The binder covers a patch of an ABM domain-containing protein from Actinomycetes where helices lie beside strands, presenting greasy side chains among polar and charged ones. The structures here are computed, and every effect on binding is a prediction rather than a measurement.

Target sequence: MILIVLKAQIRPEKRTEWLAGIDRYTQQVRSEPGNISFDYYQNAGDENEFVLVEVFADSAAGDAHVATQHAQEFFPFMATVVAEKPRINYQNLDGDAWSEMAEVTPVD

Starting minibinder: DKHSSSSEKRRAIRIILAAVQEIREDYEKTGDKEEALEKLQKLREQIAEAGIDSELKFRLFFAIAAAEVSDDIEEVLEDLIDLTEEFLQ

A model of the two together, with the target as the first chain:
Amino acid sequence: MILIVLKAQIRPEKRTEWLAGIDRYTQQVRSEPGNISFDYYQNAGDENEFVLVEVFADSAAGDAHVATQHAQEFFPFMATVVAEKPRINYQNLDGDAWSEMAEVTPVD
Amino acid sequence: DKHSSSSEKRRAIRIILAAVQEIREDYEKTGDKEEALEKLQKLREQIAEAGIDSELKFRLFFAIAAAEVSDDIEEVLEDLIDLTEEFLQ
Repeated sequence: MILIVLKAQIRPEKRTEWLAGIDRYTQQVRSEPGNISFDYYQNAGDENEFVLVEVFADSAAGDAHVATQHAQEFFPFMATVVAEKPRINYQNLDGDAWSEMAEVTPVD
Repeated sequence: DKHSSSSEKRRAIRIILAAVQEIREDYEKTGDKEEALEKLQKLREQIAEAGIDSELKFRLFFAIAAAEVSDDIEEVLEDLIDLTEEFLQ
């Protein structure tokens, strides 16, 4: 299972354009057969910091993802909206990327 | 990936490294950004078929695609070289 966590600082004047672009990209990536999940998050303490969390089934799914036209179009787009080089954590995991936290049960 | 030997994977990475180094050398001589971008697009096609790490493939694709809009193609070429060398360790 492939887990990707990407942290990006977005230029303030480009944030509206970024939000439109990442929202469309999210839908395109989620349509890929090998995508398990794709989510983006805005930092509550910094409205211009975004985190992407991406999960793909395996290396073949990851390879198929980078070959898509929507990924190839998104990569240059991202370069036009970031304030600095993004940071990435790329992990090829044995097994599931997530497990349920038994330590925390919602209270009524 | 499971079918690639470590020595075959390293050979594929060295071929990609040599190709990026040649693009940098040509750019140093000509300053022709459009030519460098065309060569990088052709290299991306070779990377797609290469038996290399999926992480390296992802990061090279990202960097090559971003080069299209970069103001500093020399920095992009150096970043590509450094990234590729990291995976030769």

The binder rests mainly on its third helix, with Phe58 against the target's Ile4, His65, Val66, Ile88 and Tyr90. Each step mutates the working design, the best binder so far, and is compared with it.

Problem: The binder's Arg59 grazes the target's Ile88, and its Ala65 packs against the target's Phe75 and Pro76. R59Y with A65F: good idea or bad idea for binding?

Solution: Bad idea; predicted binding drops sharply, and the pair is discarded. No reliable pose emerges, so there are no new contacts to read. A phenyl ring may be too large for alanine's space, but either mutation could be responsible.

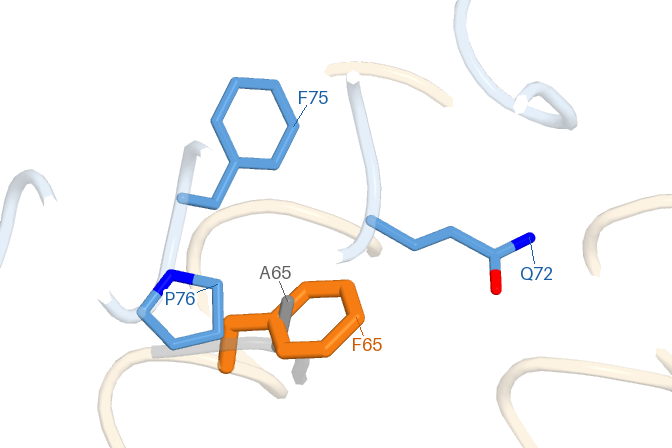
A65F near the target's Gln72, Phe75 and Pro76, with the old side chain gray, the new one orange and target residues blue. Only one of the repeated predictions is pictured each time, with dashes for its possible hydrogen bonds; some don't hold up in repeat predictions, and the text doesn't count them.

Problem: The binder's Lys57 packs against the target's Asp63 and forms a salt bridge with it. Would the K57R variant outcompete the working design for the target?

Solution: Yes, by prediction it would, and K57R is kept. Arg57 makes the same kinds of contact with the same partner. Its broad guanidinium group may pair better with the carboxylate, although the contacts alone do not explain the gain.

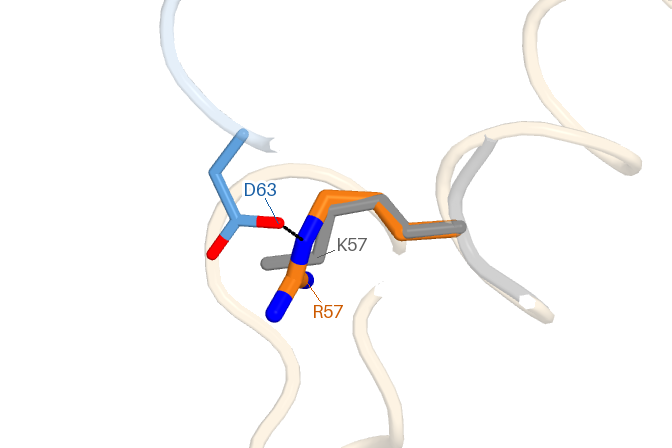
K57R beside the target's Asp63.

Problem: The binder's Phe61 rests on the target's Val66, and its Ala65 on the target's Phe75 and Pro76. Would F61M with A65G set this binder back?

Solution: No, the prediction is an advance, and both mutations stay. Met61 still packs on Val66, while Gly65 only brushes Phe75 and Pro76. A flexible chain and a smaller neighbor may let the helix settle more comfortably, but neither mutation can be credited alone.

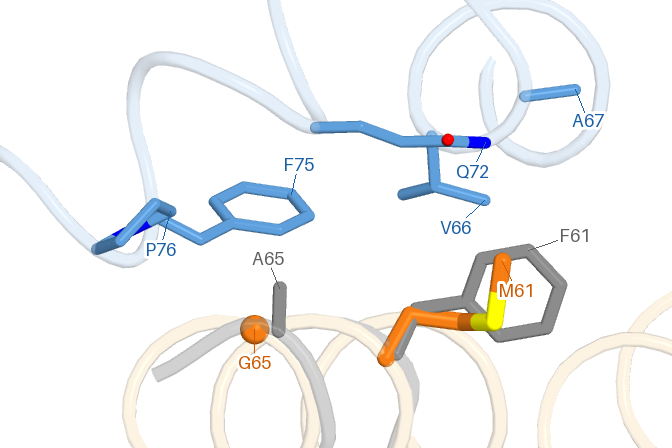
F61M and A65G with the target's Val66, Ala67, Gln72, Phe75 and Pro76.

Problem: Ala48, in the binder's second helix, has no lasting contact with the target. How would A48L change the interaction?

Solution: It is predicted to strengthen it, and A48L joins the working design. Leu48 reaches the target's Val66 and Ala67, probably covering nonpolar surface that alanine is too short to reach. The binder's Met61 also picks up the target's Gln72 and Phe75, and its Arg44 regains a hydrogen bond to Gln72 seen in the starting design. Its Ser54 slips off the target's Ser59.

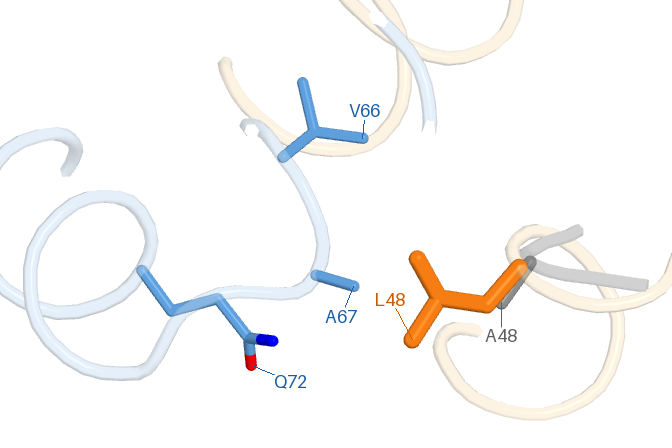
A48L with the target's Val66, Ala67 and Gln72.

Problem: Lys2, at the start of the binder's first helix, makes no steady target contact. Which better describes the K2N variant: a stronger binder than the working design, or a weaker one?

Solution: Neither; its computed binding is about equivalent, so Lys2 stays. Asn2 also stays clear of the target, which likely explains why losing the charge matters little.

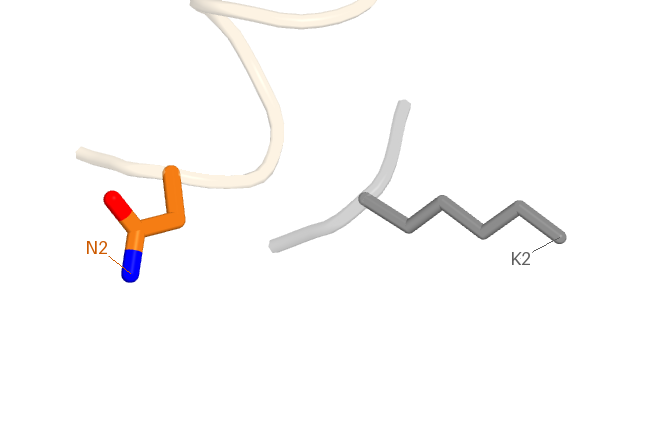
K2N, with the old binder laid onto the new pose and no target residue close enough to draw.

Problem: Arg44, in the binder's second helix, hydrogen-bonds to the target's Gln72, and Phe62, in its third, packs on the target's Phe75 and Met78. Is R44M with F62L a good idea for binding?

Solution: A bad one; predicted affinity falls steeply, and neither is kept. Met44 cannot make the hydrogen bond and hardly reaches Gln72. Leu62 touches the target's Val66, Ala71 and Phe75 but misses Met78. Despite a few new contacts elsewhere, the binder's Leu48 loses Val66 and Ala67, and its Ser54 trades a hydrogen bond with the target's Asp63 for one with Tyr90. The binder seems to shift, and either mutation may be the cause.

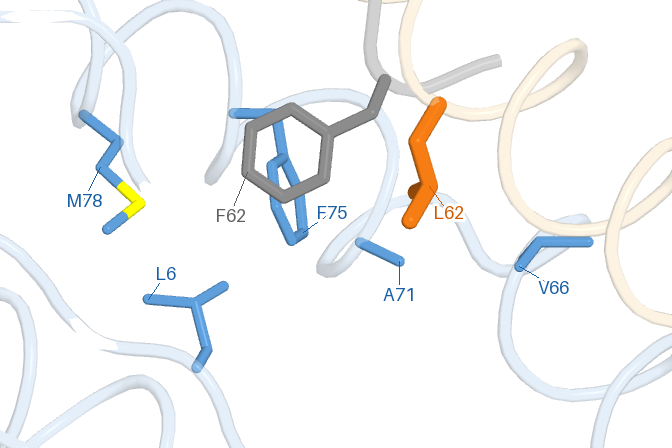
F62L with the target's Leu6, Val66, Ala71, Phe75 and Met78.

Problem: The binder's Ser54 hydrogen-bonds to the target's Asp63, and its Phe62 lies on the target's Phe75 and Met78. Would a variant with S54H and F62M outcompete the working design?

Solution: No, it is expected to lose by a wide margin, and it is dropped. His54 preserves the hydrogen bond and adds packing on the target's Ser59. Met62 holds Phe75 but not Met78, and the binder's Met61 loses Phe75. Both replacements of Phe62 thus give up Met78, suggesting that the ring fills this spot better, though neither is tested alone.

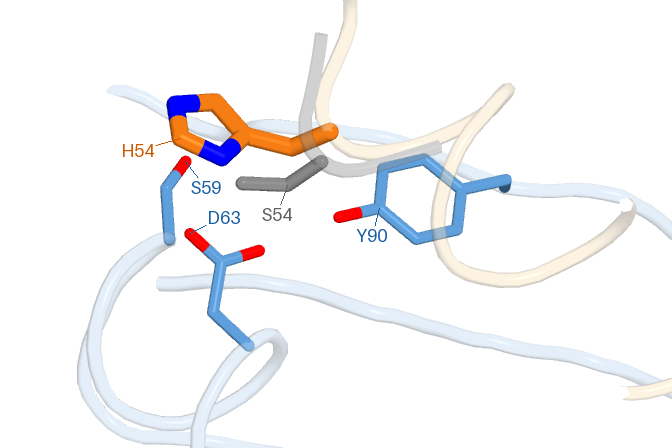
S54H with the target's Ser59, Asp63 and Tyr90.

Problem: Asp1, at the binder's tip, has no regular partner on the target. Would D1S be a move backward?

Solution: No, the prediction is more like standing still, and Asp1 remains. Ser1 finds no partner either. The binder's Ser54 now touches the target's Ser59, with no evident benefit.

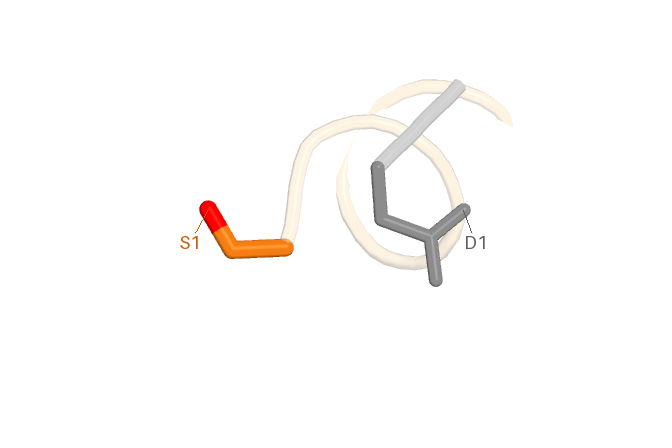
D1S, with the old binder laid onto the new pose and no target residue within drawing range.

Problem: Thr84, in the binder's fourth helix, makes no sustained contact with the target. How would T84V change the interaction?

Solution: It likely wouldn't change it, going by the prediction, so the working design stands. Valine swaps a hydroxyl for a methyl, but it meets no target surface that could reward the extra greasiness.

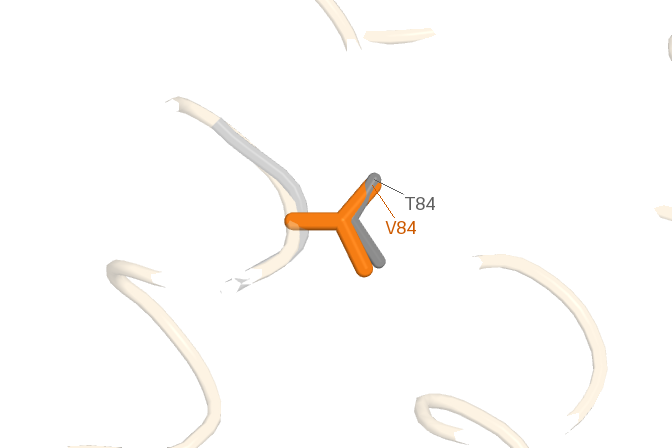
T84V, with no target residue near enough to show.

Problem: Glu68, in the binder's third helix, just brushes the target's Pro76. Is the E68M variant a stronger binder than the working design, or a weaker one?

Solution: Neither; predicted binding is much the same, and Glu68 stays. Met68 finds no stable contact, so this position seems peripheral. Elsewhere, the binder's Ser54 packs on the target's Ser59 and hydrogen-bonds to its backbone, and the binder's Phe62 reaches the target's Leu6, without a net gain.

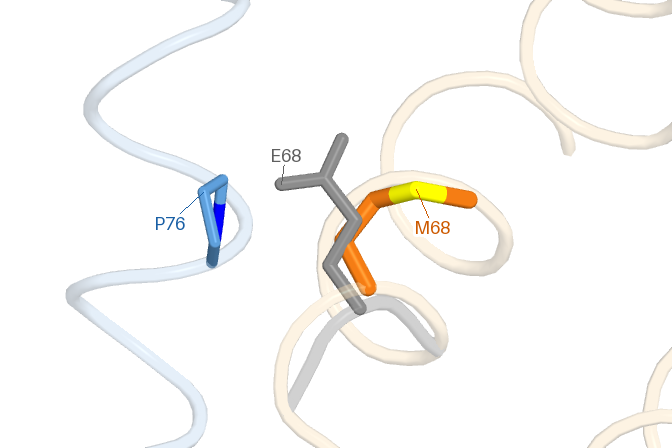
E68M near the target's Pro76.

Problem: The binder's Arg44 donates a hydrogen bond to the target's Gln72. R44Y: good idea or bad idea?

Solution: Bad idea; computed binding drops, and Arg44 is retained. Tyr44 packs against Gln72 without the hydrogen bond, and the binder's Met61 loses touch with Gln72. As with methionine earlier, the long, flexible donor is gone, which suggests that packing alone is a poor substitute here.

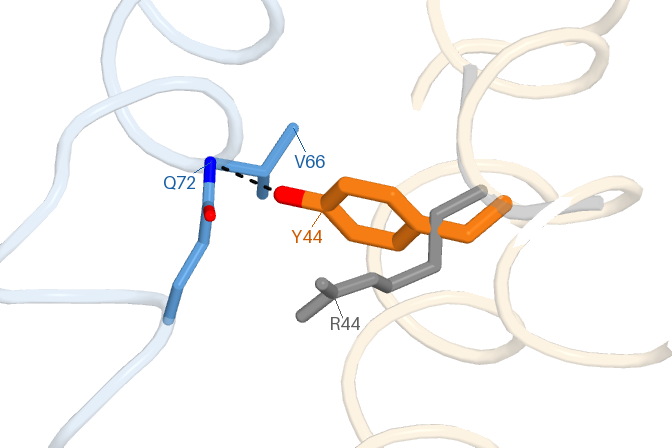
R44Y with the target's Val66 and Gln72.

Problem: Lys29, in the binder's first helix, has no persistent target contact. Would the K29R variant outcompete the working design?

Solution: Plausibly not; they look evenly matched in the prediction, and Lys29 stays. Arg29 makes no contact either. The same swap helps at position 57, presumably because an acidic target partner waits there.

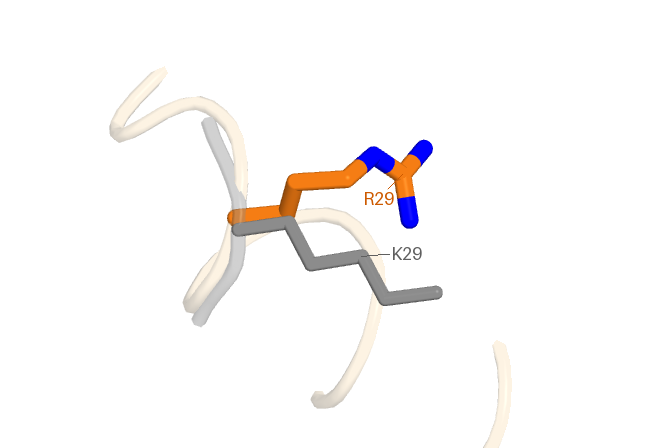
K29R, with no target residue close enough to appear.

Problem: The binder's Arg57 now packs on the target's Asp63 and Val66, with a salt bridge to Asp63, while its Arg59 grazes the target's Ile88. Would R57K with R59A be a setback?

Solution: Yes, predicted binding worsens, and both arginines stay. Lys57 keeps the same contacts, Ala59 has none to speak of, and the binder's Phe58 loses the target's His65. Undoing the favorable K57R plausibly accounts for some of the loss, leaving the share of R59A uncertain.

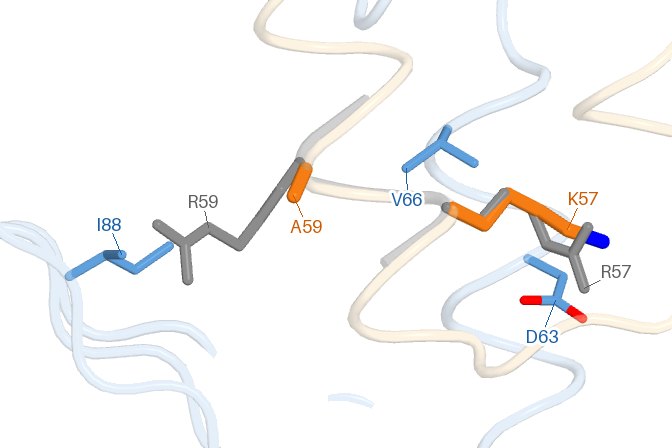
R57K and R59A with the target's Asp63, Val66 and Ile88.

Problem: Arg59 sits within the binder's third helix, in faint contact with the target's Ile88. How would R59P change the interaction?

Solution: It is predicted to weaken it greatly, and the mutation is rejected. No trustworthy pose is found. Proline lacks the backbone NH that a helix needs, so it probably distorts the helix carrying the neighboring Phe58 and Phe62. Even a lightly touching position may matter through its backbone.

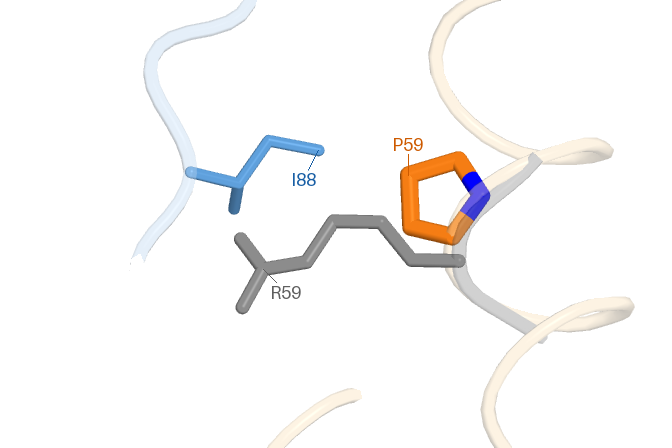
R59P near the target's Ile88, with the variant laid onto the earlier design's pose.

Problem: The binder's Gly65 lies in slight contact with the target's Phe75 and Pro76. Which describes the G65R variant: a stronger binder or a weaker one?

Solution: A much weaker one, as modelled, so Gly65 stays. Arg65 packs on the target's Gln72 and Pro76, hydrogen-bonds to the Gln72 backbone and forms a salt bridge with Glu73. Yet the binder's Met61, Phe62 and Val69 lose the target's Phe75, Met78 and Thr80, respectively. The bulky chain seems to prop the helix away from its nonpolar bed, which would also fit the result with A65F.

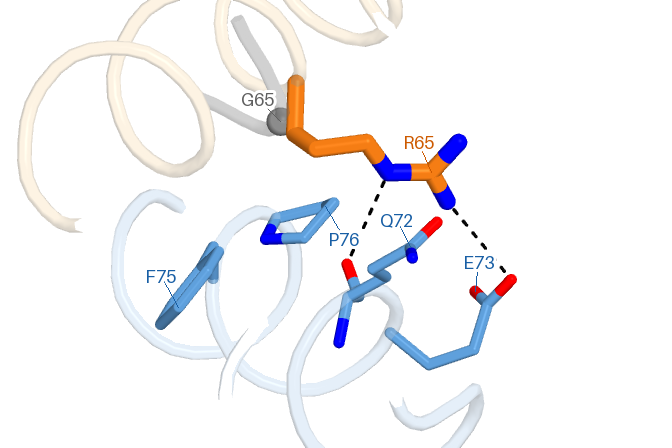
G65R with the target's Gln72, Glu73, Phe75 and Pro76.

Problem: The binder's Glu55 packs on the target's Tyr90, and its Met61 on the target's Val66, Gln72 and Phe75. E55D with M61R: good or bad for binding?

Solution: Bad; predicted binding falls heavily, and the pair is set aside. There is no dependable pose to inspect. Arginine may bury a charge where methionine and phenylalanine both fit, and aspartate may fall short of Tyr90, but the effects cannot be separated.

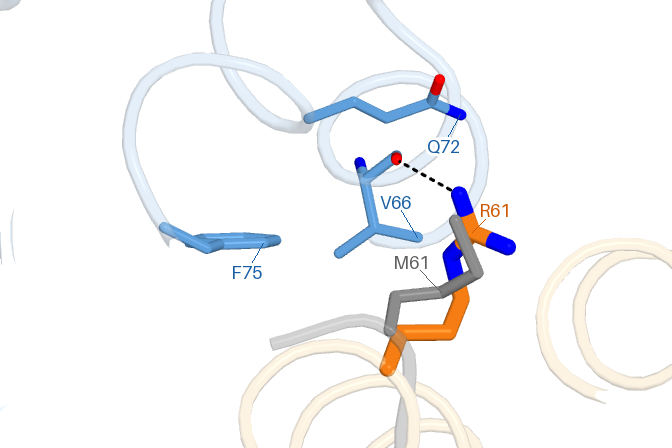
M61R with the target's Val66, Gln72 and Phe75.

The best design overall carries A48L, K57R, F61M and A65G. It has a confidently modelled interface and is predicted to bind far better than the start.

Final sequence: DKHSSSSEKRRAIRIILAAVQEIREDYEKTGDKEEALEKLQKLREQILEAGIDSELRFRLMFAIGAAEVSDDIEEVLEDLIDLTEEFLQ

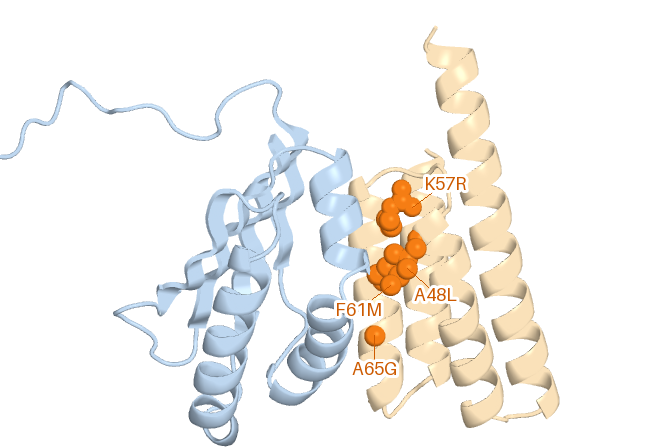
The whole final complex, with the target pale blue, the binder pale orange and side chains that differ from the start as orange spheres.

For this target, the predictions favor a nonpolar center on an unbroken binder helix. Phe58 spans the target's strands and Val66, Phe62 covers the target's Phe75 and Met78, Met61 lies between Val66 and Phe75, and Val69 meets the target's Pro76 and Thr80. From the neighboring helix, Leu48 extends the cover over the target's Val66 and Ala67. Binder position 65 appears to need a very small residue.

Around that center, the predictions favor arginine at binder position 57 for the target's Asp63, and at 44 for its Gln72. The binder's Ser54 also bonds to Asp63, its Glu55 rests on the target's Tyr90, and its Glu75 and Asp79 pair with the target's Lys85, though none of these is tested alone. Avoid proline in the central helix and bulk at 65, even when the bulk brings new polar bonds. Be wary of a charge at 61 or losing the ring at 62, and expect little from mutations that stay clear of the target.